# Side-chain substitutions in a minibinder against a Chloroflexota ester cyclase

A protein surface that mixes leucines and tyrosines with charged residues poses a double problem: a binder has to cover the nonpolar side chains without stranding the polar groups among them. The site studied here, a largely helical patch on an ester cyclase from a Chloroflexota bacterium, was of this kind.

Target sequence, possibly a single domain of the protein: MKKPIEDNLHLNVNVLDAYLYYALHSYPMASHEGDQHMRESTWETNKVLLLQLFEQAIHRGNLAIVDEIFSNDFLDHSTPGQPAGPQGVKDYFISIRTGFPDMRVAIDDIIAEGDRVVVRTTWHGTHQGTYEGVPPTGRQAARTLIQIFRIRDGRIVEEWNEGGGLLDSVQKDSR

Starting minibinder, a helical design of 77 residues: SISKEDLDEIKELFREKLKEFLDAREKGEDVTLMDFAEDIAEGKAEKFPELPKGVDELFENEEFREFLEEVKEELKR

The predicted pose of the binder on its target:
Amino acid sequence: MKKPIEDNLHLNVNVLDAYLYYALHSYPMASHEGDQHMRESTWETNKVLLLQLFEQAIHRGNLAIVDEIFSNDFLDHSTPGQPAGPQGVKDYFISIRTGFPDMRVAIDDIIAEGDRVVVRTTWHGTHQGTYEGVPPTGRQAARTLIQIFRIRDGRIVEEWNEGGGLLDSVQKDSR
Amino acid sequence: SISKEDLDEIKELFREKLKEFLDAREKGEDVTLMDFAEDIAEGKAEKFPELPKGVDELFENEEFREFLEEVKEELKR
Repeated sequence: MKKPIEDNLHLNVNVLDAYLYYALHSYPMASHEGDQHMRESTWETNKVLLLQLFEQAIHRGNLAIVDEIFSNDFLDHSTPGQPAGPQGVKDYFISIRTGFPDMRVAIDDIIAEGDRVVVRTTWHGTHQGTYEGVPPTGRQAARTLIQIFRIRDGRIVEEWNEGGGLLDSVQKDSR
Repeated sequence: SISKEDLDEIKELFREKLKEFLDAREKGEDVTLMDFAEDIAEGKAEKFPELPKGVDELFENEEFREFLEEVKEELKR
């Protein structure tokens, strides 16, 4: 069964500029290491950080990028008890990739103003490993998530988020 | 700064990749906007290797921004 083409088209076009900006700035990969703060914490540069995060950490498993993007004093206000800094983020992405090795994140909206970026995403993958203590079910999992990030000096310093759990969609099928 | 010749060639690269993307989509292939953007970046690096410094300038160019709106309209179809 093929996915409706209209859903993919409508969801992606709103962020074309951000995808192009990211790809053109990242290719070749070497030019990102300089001290390039002419447009510090601009709303366009801030969007690139989020595209870079999802593409590198989730899709490609390059967790070292988290140390480049997240501040050492980073706080996720929506995850009580998570230690400050990038390690909690890396642990979370490891858990996602363990449970759902094929996980993909589609950016449905991305809005930047001042030092904040709001991203609305759809996460989709197959439950193929243990996640949050639940053994693999083999079922498709999906969720939507809204995340607000605050960025300072080119690094993410805070996050708030709301959305459904990945296991919600794999466990509801037993009615 | 970006010459008119370079801008026209970049726009032609975009048209080429857009046609390939739309053709793949029409055939039901699972292609994404990130795939499209990466194909453009690869083609730009091959054809215009001296323009890595021009990305910000390109996105600030009014003719290019108007062209991007045309690309967006084609993608909506």

Every structure and binding outcome below is a prediction, with no experimental affinity measurement behind it. Each trial was compared with the parent, meaning the best design at that point.

## Helix 4 and the later turns of helix 2

In trial 1, Leu68→Met left predicted binding unchanged. The substitution put a more flexible hydrophobic side chain on binder helix 4. Neither the starting design nor the variant could be placed reliably on the target, so no contacts could be assigned.

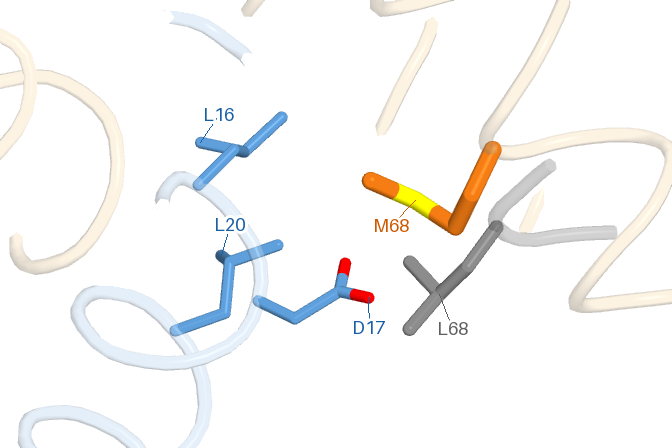
Leu68→Met near target Leu16, Asp17 and Leu20; in the close-ups, the old side chain is gray, the new one orange and target residues blue. These views use one predicted model apiece and draw its polar contacts as dashes; only those that persist from model to model count as bonds in the text.

Lys44→Phe, in trial 2, ranked about level with the parent. An aromatic ring replaced a positive charge on helix 2, but the binder's position remained uncertain.

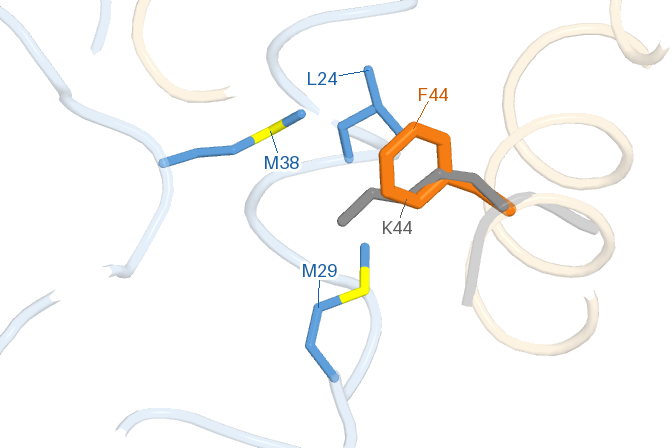
Lys44→Phe with target Leu24, Met29 and Met38, the old binder superimposed on the new pose.

Trial 3 made Lys44→Leu, and predicted binding was again unchanged. An aliphatic side chain did no more than the aromatic one to define a binding mode, suggesting that hydrophobicity here was not enough by itself.

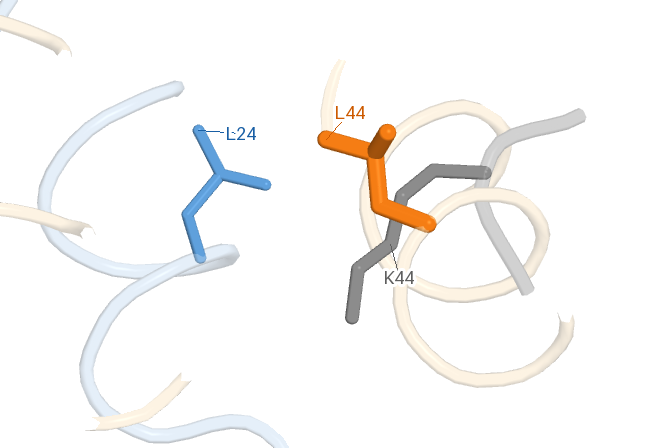
Lys44→Leu beside target Leu24.

With Lys76→Arg, trial 4 performed much like the parent in silico. The end of helix 4 kept a long, positively charged side chain, and the complex stayed poorly defined.

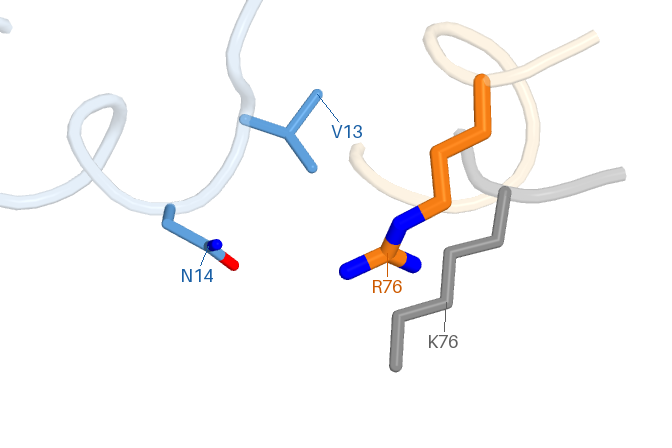
Lys76→Arg near target Val13 and Asn14.

## Acidic, basic and small residues across the helices

Trial 5 combined Asp8→Glu and Asp56→Glu, with no appreciable effect on predicted binding. These acids, on helices 1 and 3 respectively, each grew by a methylene group without settling the binder's orientation.

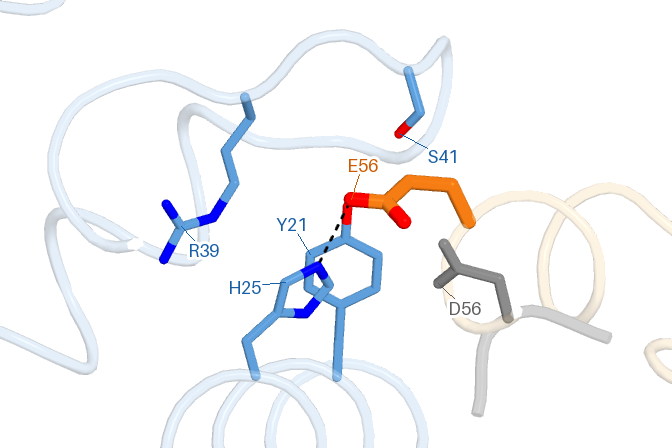
Asp56→Glu with target Tyr21, His25, Arg39 and Ser41.

Glu42→Asp left the ranking about the same in trial 6. Shortening this helix 2 acid preserved its charge, and no dependable interface emerged.

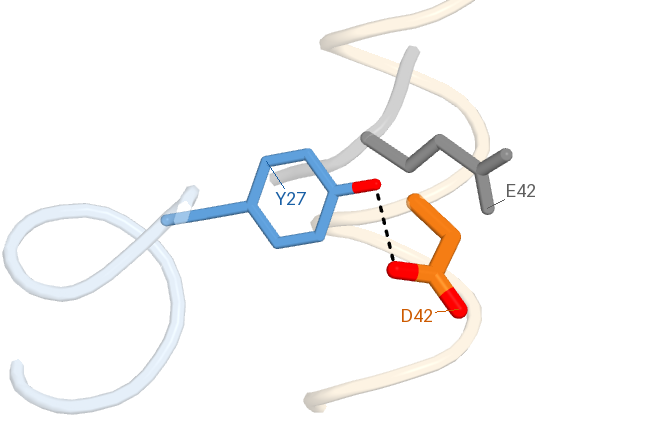
Glu42→Asp beside target Tyr27.

In trial 7, Ala45→Pro was predicted neither to boost nor to diminish binding. Proline lacks the amide hydrogen used in helical hydrogen bonds, but with both complexes uncertain, the tie said little about how well helix 2 tolerated it.

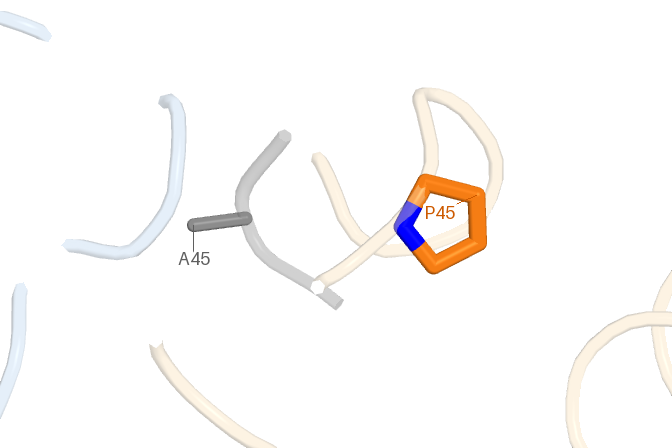
Ala45→Pro, with the old binder superimposed on the new pose and no target residue near enough to draw.

Trial 8, Arg65→Lys, matched the parent in silico. This exchange of basic residues on helix 4 left the placement unresolved.

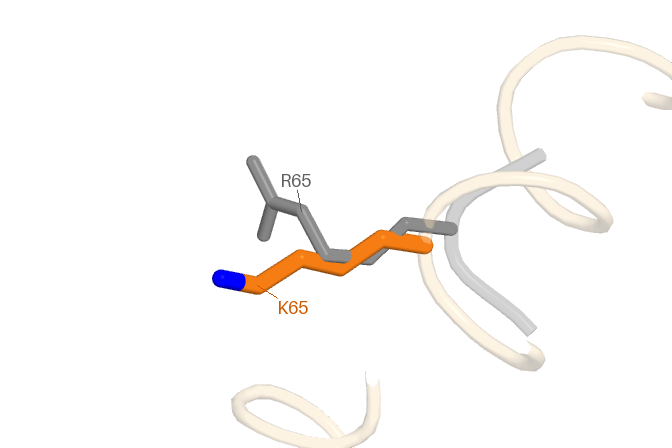
Arg65→Lys, with no target residue within drawing range.

Ala37→Glu reduced predicted binding in trial 9. A methyl group on helix 2 gave way to a longer, charged side chain, which is harder to bury. Neither design had trustworthy contacts that could explain the decline.

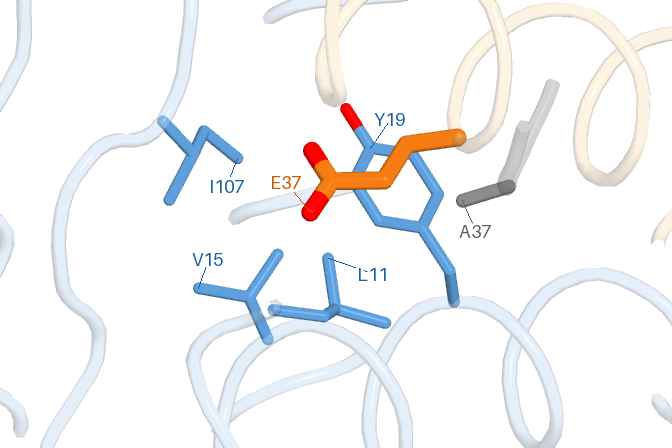
Ala37→Glu with target Leu11, Val15, Tyr19 and Ile107, the old binder superimposed on the new pose.

Trial 10 made Asp56→Glu alone, and predicted binding was unchanged. As in trial 5, the longer acid brought no well-defined complex. The starting design was still the parent.

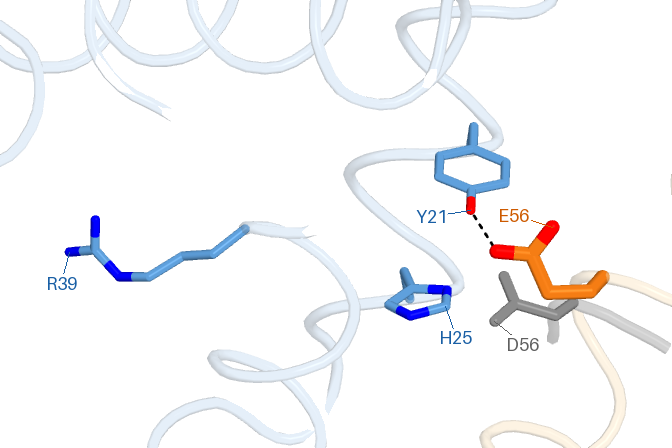
Asp56→Glu near target Tyr21, His25 and Arg39.

## Along the target from Leu11 to His25

In trial 11, Asp39→Gly together with Lys76→Gln was predicted to boost binding greatly. The binder now adopted a credible position. Its Gln76 formed a hydrogen bond to the backbone of target Leu11, in a loop, and rested against target Leu16. A neutral amide plausibly suited this spot, since it can pair with backbone groups without bringing a charge next to a leucine.

Gly39, on helix 2, made no consistent contact with the target, so any contribution was probably indirect, through the lost charge or altered flexibility. The two effects could not be separated, and both substitutions were carried forward in the new parent.

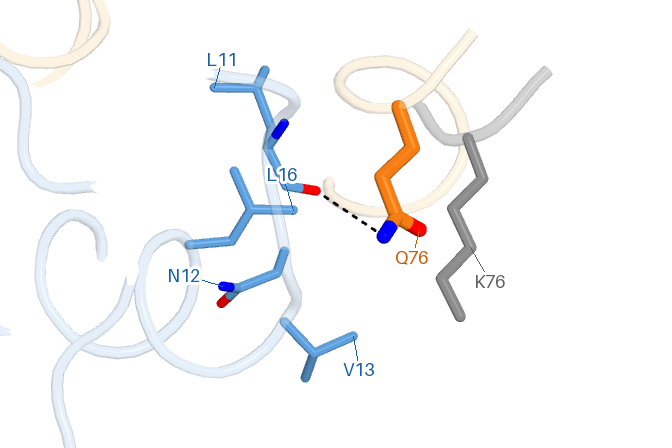
Lys76→Gln with target Leu11, Asn12, Val13 and Leu16.

Trial 12 paired Ala37→Asp with Ala41→Ile and ranked far lower. In the parent, binder Ala37 lay against target Tyr19 and Ala23, and binder Ala41, a turn further along helix 2, also met Ala23. The variant could no longer be positioned reliably. A carboxylate in this close, nonpolar contact was a plausible cause, consistent with the decline after Ala37→Glu. Crowding by the branched isoleucine may also have mattered, and neither substitution was kept.

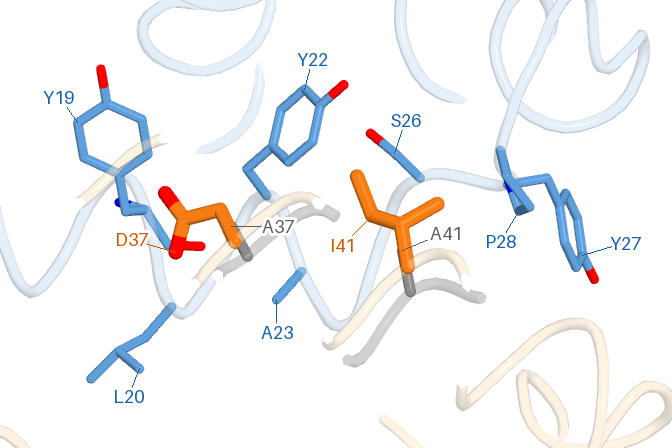
Ala37→Asp and Ala41→Ile with target residues including Tyr19, Leu20, Tyr22 and Ala23, the variant superimposed on the earlier design's pose.

Asp56→Pro and Leu68→Glu, made together in trial 13, underperformed in silico. Binder Asp56 had formed a hydrogen bond with target Tyr21, whereas proline held no lasting contact, and neighbouring binder Val55 lost its packing against target Leu24 and His25. Binder Leu68 had only grazed target Leu20. Glutamate lay more fully against that leucine but brought its negative charge close to target Asp17. Either a disturbed helix 3 or charge repulsion could account for the result, and the parent was retained.

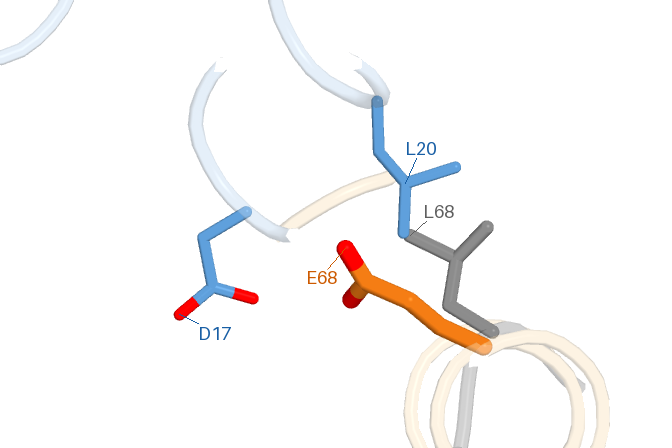
Leu68→Glu near target Asp17 and Leu20.

## Around target Tyr22, Ala23 and Leu24

In trial 14, Ala41→Gln improved predicted binding. The alanine had reached only target Ala23. Glutamine kept that contact, extended along target Tyr22 and formed a hydrogen bond to the Tyr22 backbone. Backbone groups near the end of a helix often lack partners, which may explain the benefit of a flexible amide here. Position 41 evidently had room for a larger residue, so any harm from isoleucine in trial 12 more likely reflected shape or chemistry than size alone. Gln41 became part of the parent.

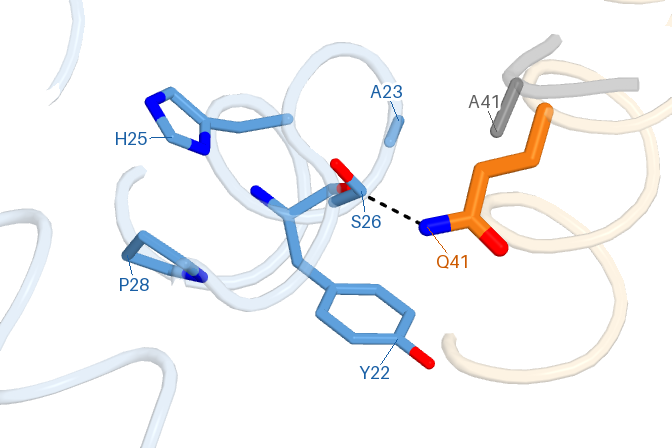
Ala41→Gln with target Tyr22, Ala23, His25, Ser26 and Pro28.

Phe14→Leu outperformed that parent in silico in trial 15. The phenylalanine on binder helix 1 had pressed against target Leu24, while leucine made only glancing contact with it. Direct contacts therefore did not explain the gain. The smaller hydrophobic residue may have let nearby binder side chains settle better around Leu24, although this remained conjecture. Leu14 was carried forward.

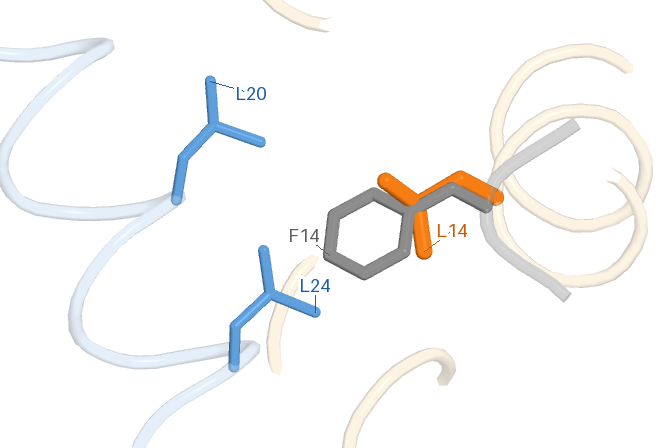
Phe14→Leu near target Leu20 and Leu24.

## The interface periphery and helix 3

Trial 16, Arg25→Lys, was predicted to diminish binding. Neither side chain at this helix 1 position engaged the target consistently. Elsewhere in the variant, binder Asp56 came close to target Glu44, bringing negative charges together. A small shift of the binder might thus have introduced repulsion, but nothing at position 25 itself explained the loss. Arg25 was retained.

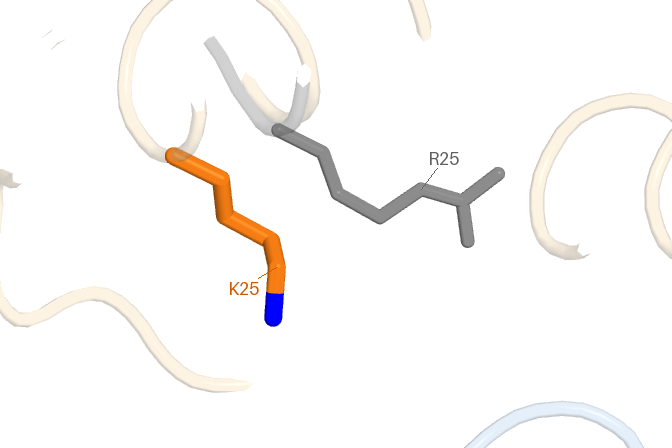
Arg25→Lys, with no target residue close enough to show.

With Phe59→Trp and Arg77→His, trial 17 left predicted binding essentially unchanged. On helix 3, Phe59 had rested against target Tyr21 and Leu24, and the larger indole reached target Leu20 as well. At the binder's C-terminus, histidine brushed target Leu9, whereas arginine had had no regular partner. Binder Lys72 also gained packing against target Asp17. These additional contacts brought no evident net advantage, and neither substitution was adopted.

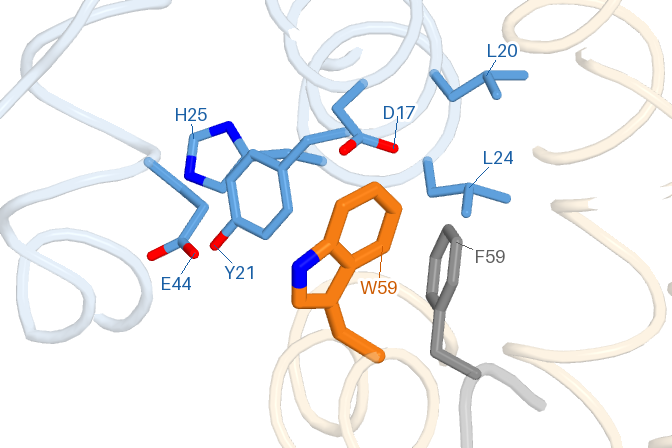
Phe59→Trp with target Asp17, Leu20, Tyr21, Leu24, His25 and Glu44.

In trial 18, Phe59→Glu ranked about level with the parent. The ring's contacts with target Tyr21 and Leu24 disappeared, and glutamate instead lay against target His25 and formed a hydrogen bond with it. The polar interaction may have offset the lost nonpolar packing. Alternatively, since tryptophan was also tolerated, position 59 may have had little influence on the ranking. The parent kept Phe59.

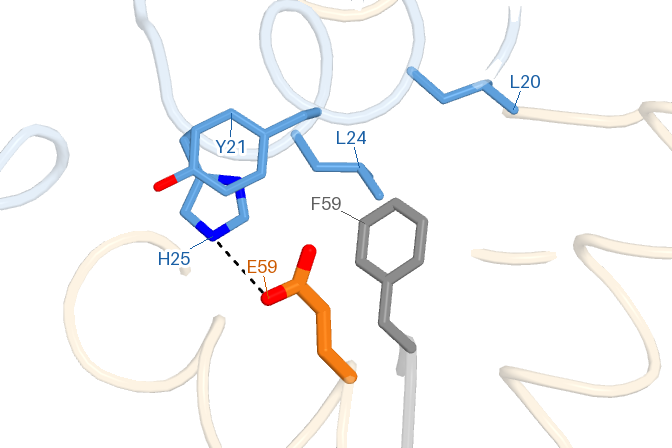
Phe59→Glu with target Leu20, Tyr21, Leu24 and His25.

## The interface as a whole

The best design was that of trial 15, which carried Phe14→Leu, Asp39→Gly, Ala41→Gln and Lys76→Gln. It ranked far higher than the starting design, and its interface was predicted with confidence.

Final sequence: SISKEDLDEIKELLREKLKEFLDAREKGEDVTLMDFAEGIQEGKAEKFPELPKGVDELFENEEFREFLEEVKEELQR

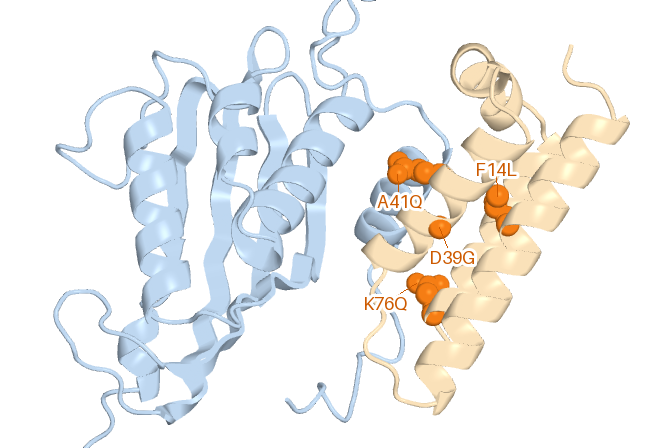
The final complex, with the target in pale blue, the binder in pale orange and side chains that differ from the start as orange spheres.

The predictions favored a largely nonpolar binder face covering the target helix from Leu16 to Leu24. From helix 2, Leu33 met target Leu16 and Tyr19, while Met34 lay among target Tyr19, Tyr22, Leu51 and Glu55. Binder Phe36 covered target Leu20, and binder Ala37 and Ile40 closed around target Ala23. From helices 3 and 4, Val55, Phe59 and Phe64 surrounded target Leu24, and Leu75 met target Leu16. Most of these positions were never varied, so their roles rested on the modelled structure alone.

Around that face, the predictions favored long polar side chains with suitable partners. Binder Gln41 and Gln76 combined packing with hydrogen bonds to the target backbone at Tyr22 and Leu11, and binder Lys44 did the same at target Leu24. Salt bridges joined binder Glu38 to target Arg60 and binder Lys72 to target Asp17. Among these residues, only Gln41 had its benefit shown by a single substitution. Leucine was also preferred to phenylalanine at binder position 14, and arginine to lysine at 25, while Gly39 was tested only alongside Gln76. Position 59 accepted either aromatic packing or a polar contact with target His25.

The predictions argued for keeping binder position 37 small and avoiding an acid there. Less certainly, because each came in a pair of substitutions, they also argued against isoleucine at 41, proline at 56 and a negative charge at 68, next to target Asp17.